User: The target is a bacterial protein containing a DUF1398 domain, and the binder is an 80-residue minibinder.

Target sequence: MAFTLSAIQQAHQQFTGVDFPKLFKAFKDMGMTYNIVNIQDGTATYVHQSEDDIVTSSVKSNHPVAQKSNKTIVQDVLTRHQQGQTDFETFCDEMAEAGIYKWHIDIQAGTCTYIDLQDQAVISELIPQ

Starting binder sequence: RFWFWAFQPAEDYPLYRAHRRAVRAMRRFARGEISREEAERALEEAERVFAELVAAGEMEYMRPALEAFFRAWREALRRR

Predicted starting complex, target first:
């Protein structure tokens, strides 16, 4: 499967929020290694095992990213989001207020790591597949 | 364990739009900005979209999170 923005967008349209195991399989089949969501600048970056990154527009938070993160607050934001209490834009705003500016989704490991402005991993979680 | 949106969902996916509207309505209701009836209508629309997708054999992945969302807000609406 070709590593192209069009193929990535099609996988999101078919599987995001519907079938995450199939989304991850599609990304793996393209040779993707990471998806990086940066809510400070509003970009999504897709990293390939050997090709150049693909960078595209995503959601920029409406609030400045707090200079210090608070792991307890980040966990609360995650828990409420995982319970369906926030939509994606609200989740991004709450993460920014909690001090998170980006997260790395490791496609092979199936993990999501939330990163603060000091580039420190605050929480890393397994995304169920 | 409930799933979460670490990825931006497709903007035109009907359940995403309905869930987003319901989330925003529930937040406005909690702030006293809209009536219980207005909040109920937003929740009912999201429930209808969800039920249609379940009946079509879809949404098995997101089903537990959405059921918990509807249950929690139905409870909250009853308490007002």
């Amino acid at each position: 499967m070709a590593f192209t923005l069009s193929a990535i967008q099609q996988a999101h349209q078919q599987f995001t929020g519907v079938d995450f195991p199939k989304l991850f399989k599609a990304f793996k089949d393209m040779g993707m290694t990471y998806n990086i969501v940066n809510i400070q600048d509003g970009t999504a970056t897709y990293v390939h095992q050997s090709e150049d990154d693909i960078v595209t527009s995503s959601v920029k938070s409406n609030h400045p990213v707090a200079q210090k993160s608070n792991k307890t607050i980040v966990q609360d934001v995650l828990t409420r989001h995982q319970q369906g209490q926030t939509d994606f834009e609200t989740f991004c705003d709450e993460m920014a207020e909690a001090g998170i500016y980006k997260w790395h989704i490791d496609i092979q490991a199936g993990t999501c790591t939330y990163i603060d402005l000091q580039d420190q991993a605050v929480i890393s979680e397994l995304i169920p597949q | 364990r409930f799933w979460f949106w670490a990825f931006q969902p497709a903007e035109d996916y009907p359940l995403y739009r309905a869930h987003r509207r319901a989330v925003r309505a529930m937040r406005r209701f909690a702030r006293g900005e809209i009536s219980r009836e207005e909040a109920e209508r937003a929740l009912e629309e999201a429930e209808r979209v969800f039920a249609e997708l379940v009946a079509a054999g879809e949404m098995e992945y997101m089903r537990p999170a959405l059921e918990a969302f509807f249950r929690a807000w139905r409870e909250a609406l009853r308490r007002r």

What does the site look like?

Reply: It combines nonpolar target residues, including F20, L23, F27, F88 and I105, with a mostly polar stretch from R80 to D87 and the acidic E89 and E94. The binder meets this surface with its N-terminal loop and helices 1 and 3. Every structure and effect discussed here is a prediction, with no binding measurements behind it.

User: With the starting binder as the baseline, what does Y16H do?

Reply: Predicted affinity is about the same, so the baseline stays. In helix 1, the tyrosine hydrogen-bonds to target E89, whereas histidine bonds to the backbone of target T16. Binder M59 and W73 also gain packing against target V18 and Q85, respectively. The new interactions may offset the lost one.

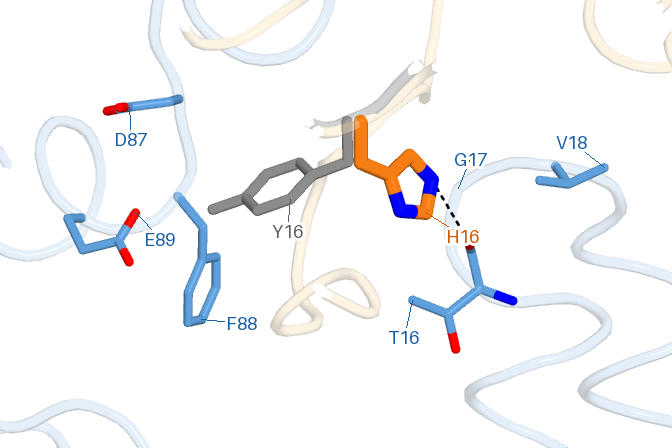
Y16H is shown near target T16 and E89, with the old side chain gray, the new one orange and target residues blue. Only one of the repeated predictions is pictured each time, with dashes for its possible hydrogen bonds; a bond that most other predictions lack is treated as absent in the text.

User: What about R20N?

Reply: Predicted affinity decreases sharply, and the substitution is dropped. The arginine, in helix 1, lies against target D87 and forms a salt bridge with target E89. Asparagine lacks its charge and reach, but the mutant cannot be placed reliably on the target, so the cause is uncertain.

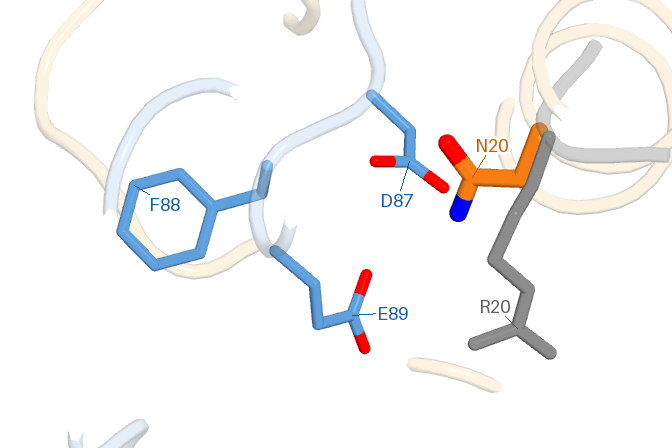
Position 20 of the binder carries R20N beside target D87, F88 and E89.

User: And R20S, at the same position?

Reply: R20S is predicted to boost binding, and this mutant becomes the baseline. Serine gives up the salt bridge to target E89, but stays against target D87 and adds a hydrogen bond to it. A positive charge is evidently not required here. Since asparagine fares so poorly, the gain probably depends on the particular size and geometry of serine more than on polarity in general.

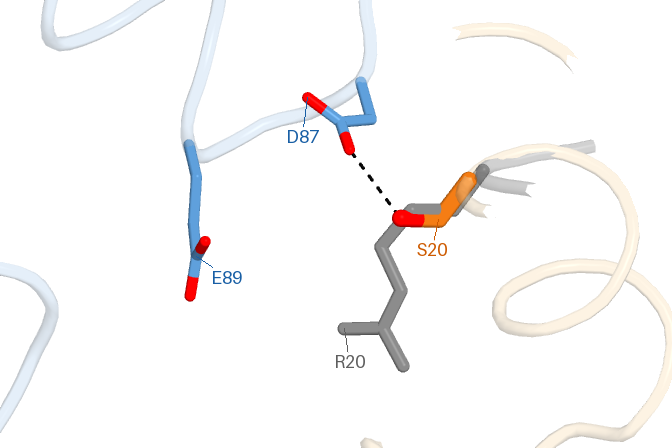
R20S is drawn with target D87 and E89.

User: How does P9Y fare?

Reply: Its predicted affinity is lower, so proline stays. Both residues rest against target F88 from the binder's loop, and that contact does not explain the difference. One possibility is that proline's ring holds the backbone in a useful shape that tyrosine does not enforce.

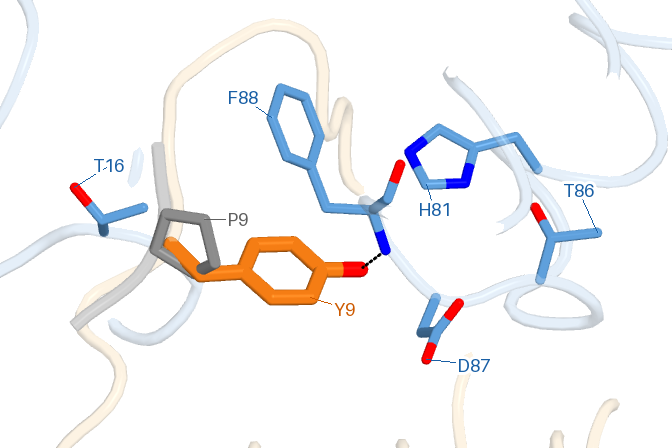
P9Y appears among target T16, H81, D87 and F88.

User: What happens with W3K?

Reply: It is predicted to diminish binding and is not kept. The loop tryptophan contacts target P128. Lysine retains that contact, reaches target Q82 and forms a salt bridge with target E125. Binder F4 also gains target Q83 and G84, and binder Q8 gains target V59. These additions do not account for the decline, though an exposed salt bridge may be a poor trade for an aromatic ring against proline.

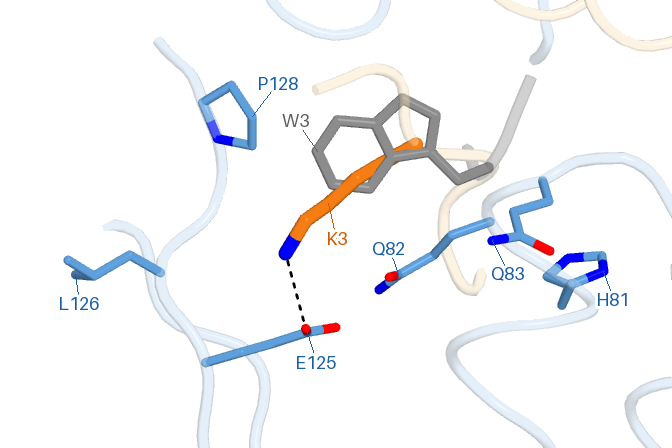
W3K is shown with target Q82, E125 and P128.

User: What is the effect of F4G?

Reply: It is predicted to be harmless, with no real gain, so the baseline keeps F4. This loop phenylalanine sits against target F20, while glycine only grazes target T16. Removing the whole side chain changes so little that the ring probably contributes little in this baseline.

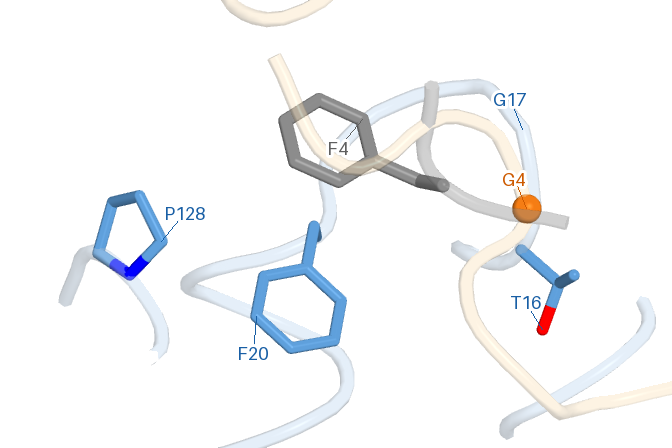
F4G is seen near target T16, G17 and F20.

User: How about A6L/A10P?

Reply: Predicted affinity increases, and both loop substitutions join the baseline. Leucine preserves alanine's backbone hydrogen bond to target W103. Proline keeps position 10 against target Q13 and adds target T16. Elsewhere, binder F4 picks up target G84 and binder Q8 picks up target V59, while binder F7 loses target F24. Leucine offers more nonpolar surface and proline may stiffen the loop, but neither is tested alone, so the credit belongs to the pair.

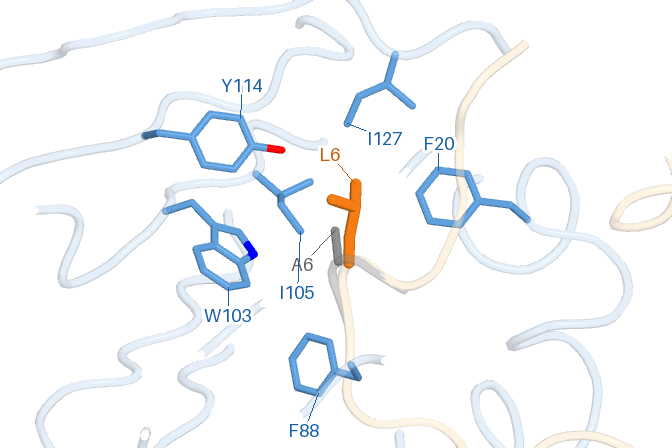
A6L is drawn among target F20, W103, I105 and Y114.

User: What does H19T do?

Reply: This one is predicted to be harmful, and histidine remains. From helix 1, it donates a hydrogen bond to the backbone of target G84, whereas threonine makes no lasting contact, probably because it is too short. Binder F4, P10 and F69 also lose their contacts with target G84, T16 and Q85, respectively, although binder M62 gains target V18.

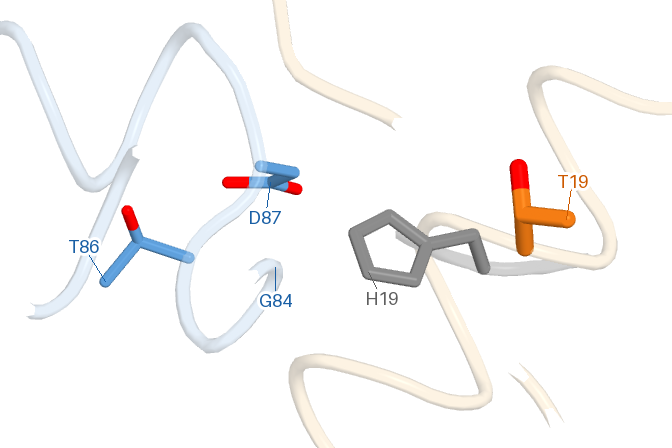
H19T appears beside target G84, T86 and D87.

User: And W73L?

Reply: Predicted affinity is much lower, so the baseline stands. The helix 3 tryptophan hydrogen-bonds to target Q85. Leucine has no side-chain donor and finds no stable partner. The binder's loop shifts too: F2 and W3 gain contacts around target Q82, while binder F4 leaves target H81 and G84. The large ring may therefore help seat the binder as well as supply a hydrogen bond.

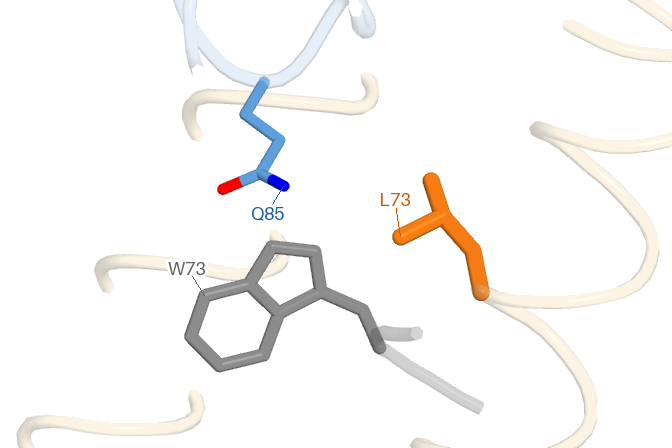
W73L is shown with target Q85.

User: What comes of S20Y/A65N?

Reply: The pair is predicted to diminish binding greatly and is discarded. In the baseline, binder S20 hydrogen-bonds to target D87, and binder A65, in helix 3, just brushes target Q82, Q83 and G84. The mutant has no dependable modelled arrangement on the target. Either larger side chain might crowd the interface, but their effects cannot be separated.

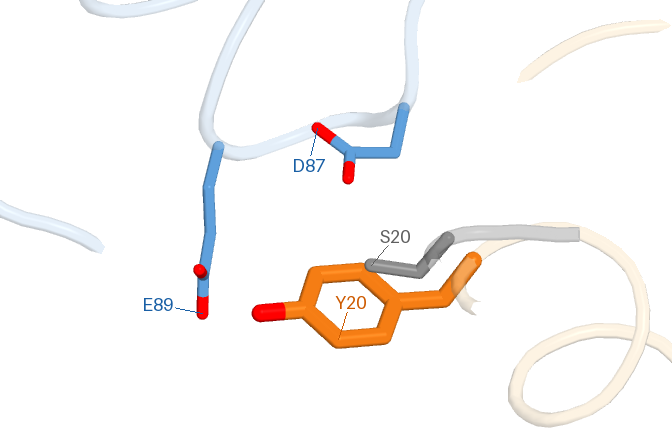
S20Y is pictured next to target D87 and E89.

User: How does R24A compare with the baseline?

Reply: Predicted affinity decreases, and arginine is retained. It extends from helix 1 to form a salt bridge with target D87, while alanine has no persistent contact. Binder M59 and M62 both gain packing on target V18, apparently too little to replace a positive charge facing this acidic patch.

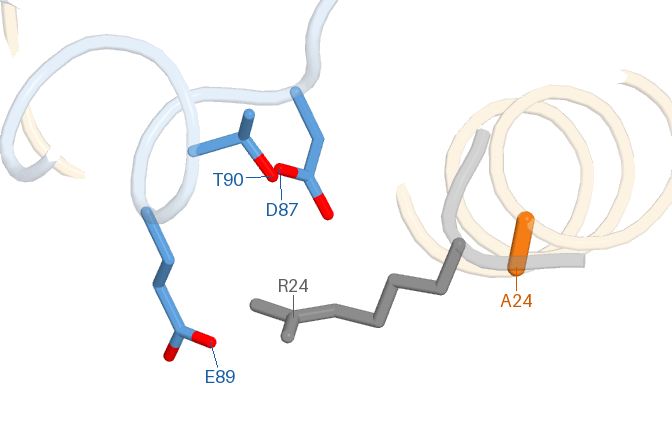
R24A is drawn with target D87, E89 and T90.

User: What about F69L?

Reply: F69L is predicted to be helpful and is carried into the baseline. In helix 3, phenylalanine leans on target Q85, whereas leucine settles against target G84. Binder L6 gains target I105 and binder M62 gains target V18, while binder W3 loses target F20. Glycine leaves the target backbone exposed, and the smaller leucine may fit it better, letting other nonpolar groups move closer.

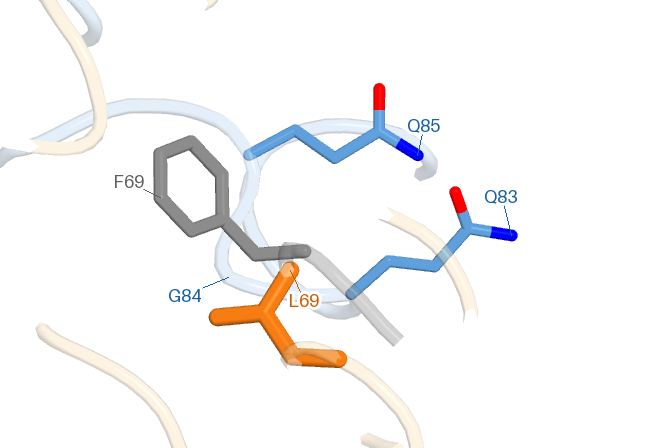
F69L is seen alongside target Q83, G84 and Q85.

User: Does F7Y change anything?

Reply: Predicted affinity is essentially unchanged, so F7 stays. This loop phenylalanine nestles among target H12, F20, L23, F27, N35 and I105. Tyrosine keeps these neighbours, adds target V37 and hydrogen-bonds to target N35. The cost of taking a hydroxyl out of water into a largely nonpolar pocket may cancel the benefit of that bond.

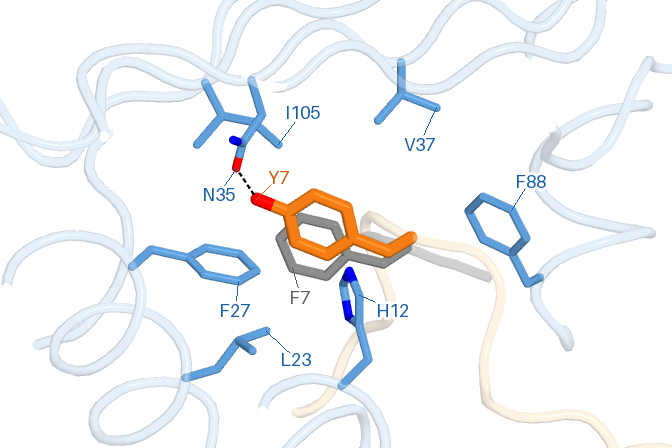
F7Y is shown among target H12, L23, F27, N35, V37 and I105.

User: And W3F?

Reply: It is predicted to be harmless but no improvement, leaving the baseline as it is. Phenylalanine keeps tryptophan's contact with target P128 and also meets target L126 and I127. Taken with W3K, this suggests that the position suits an aromatic side chain, with some freedom in ring size.

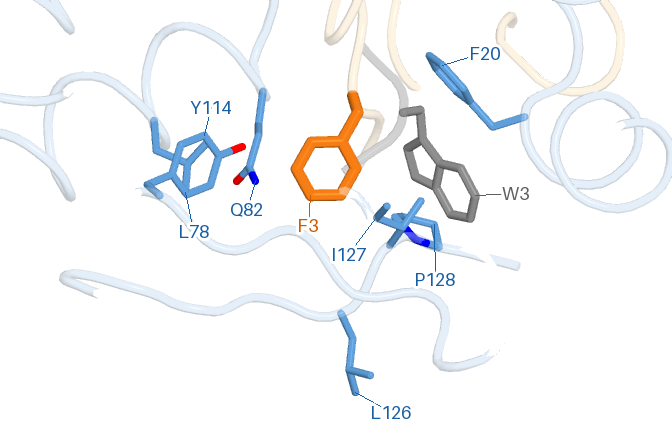
W3F appears near target L126, I127 and P128.

User: What is the outcome for F7I/V23I?

Reply: Predicted affinity is lower, and neither substitution is kept. At position 7, isoleucine still touches target H12 and I105 but loses target F20, L23, F27 and N35. At position 23 in helix 1, it keeps valine's contacts with target Q85 and T86 and adds target D87. Binder L6 trades target I105 for F91, and binder H19 gains packing on target G84. An underfilled pocket at position 7 is a plausible cause, although V23I may contribute.

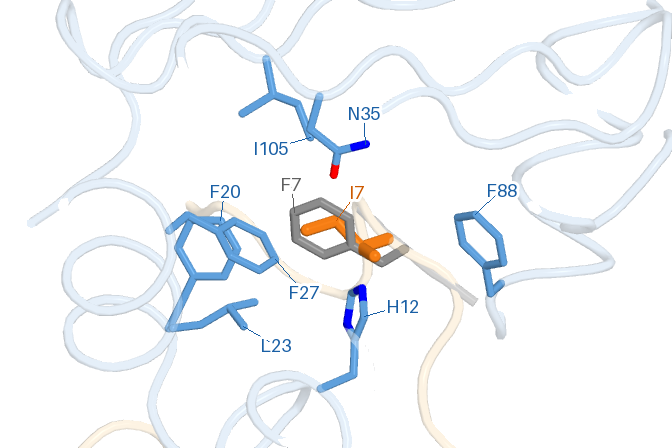
F7I is drawn with target H12, F20, L23, F27, N35 and I105.

User: How does Y61R/M62F do?

Reply: Together they are predicted to be harmful, so both helix 3 residues stay as they are. The tyrosine lies across target D19, F20 and P21, and arginine exchanges that packing for a salt bridge to D19. The methionine fits against target G17 and V18, which phenylalanine only skims. Binder W3 and W73 gain packing on target F20 and Q85, respectively. The looser fit at positions 61 and 62 may explain the decline, but neither substitution can be singled out.

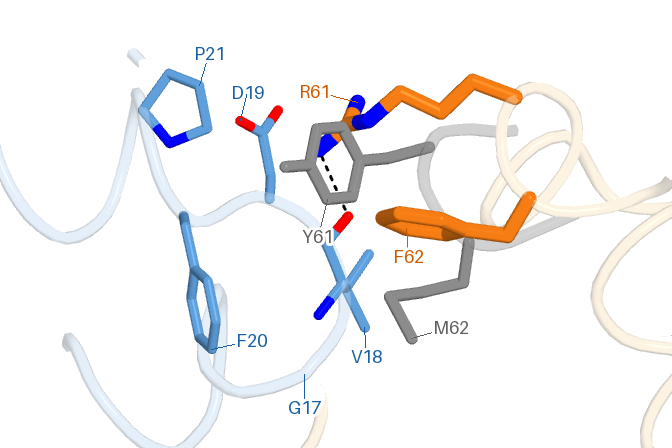
Y61R/M62F is shown along target G17, V18, D19, F20 and P21.

User: What does R1N do?

Reply: Predicted affinity hardly moves, and the baseline is unchanged. Arginine at the binder's N-terminus makes only glancing contact with target Q82, while asparagine rests on target P128. Neither interaction appears to offer an advantage over the other.

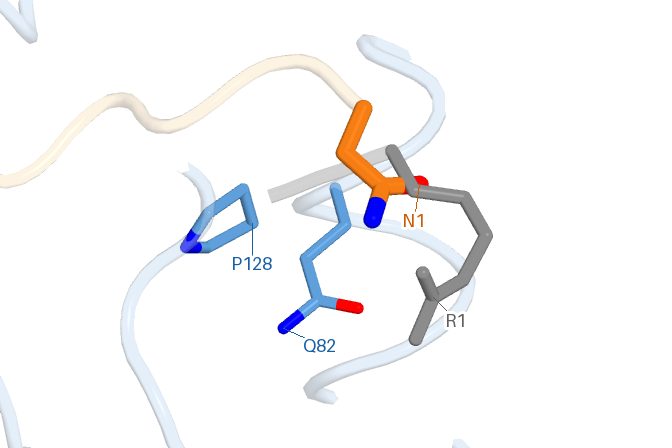
R1N is pictured with target Q82 and P128.

User: Which design is best overall?

Reply: It is the mutant carrying A6L/A10P/R20S/F69L. Its predicted affinity is much higher than that of the starting binder, and its interface is modelled with confidence.

Final binder sequence: RFWFWLFQPPEDYPLYRAHSRAVRAMRRFARGEISREEAERALEEAERVFAELVAAGEMEYMRPALEALFRAWREALRRR

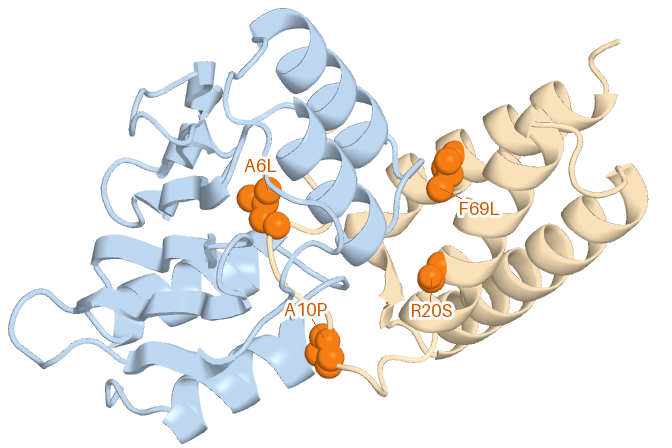
The whole final complex shows the target in pale blue and the binder in pale orange, with side chains that differ from the start as orange spheres.

User: So what does this target want from a binder?

Reply: The predictions favor a largely nonpolar loop that places an aromatic ring, phenylalanine or tyrosine at position 7, in the pocket around target F20, L23, F27 and I105. Binder W5 and L6 supply backbone hydrogen bonds to target H81 and W103, respectively. The loop also does best with an aromatic residue at 3, proline at 9, and the combination of leucine at 6 and proline at 10. Positions 1 and 4, like 16 in helix 1, tolerate the substitutions tried.

Along helix 1, they favor specific polar partners: histidine at 19 for the backbone of target G84, serine at 20 for target D87, and arginine at 24 for target D87 and E89. In helix 3, they favor tyrosine and methionine at 61 and 62 over target G17 to P21, leucine at 69 against target G84, and tryptophan at 73 bonded to target Q85.

The changes most worth avoiding are R20N, W73L and S20Y/A65N, which bring the largest predicted losses. Predicted binding also suffers with W3K, P9Y, H19T, R24A, F7I/V23I and Y61R/M62F. An added salt bridge or hydrogen bond is no guarantee of a gain here, and the side chain's fit seems to matter at least as much.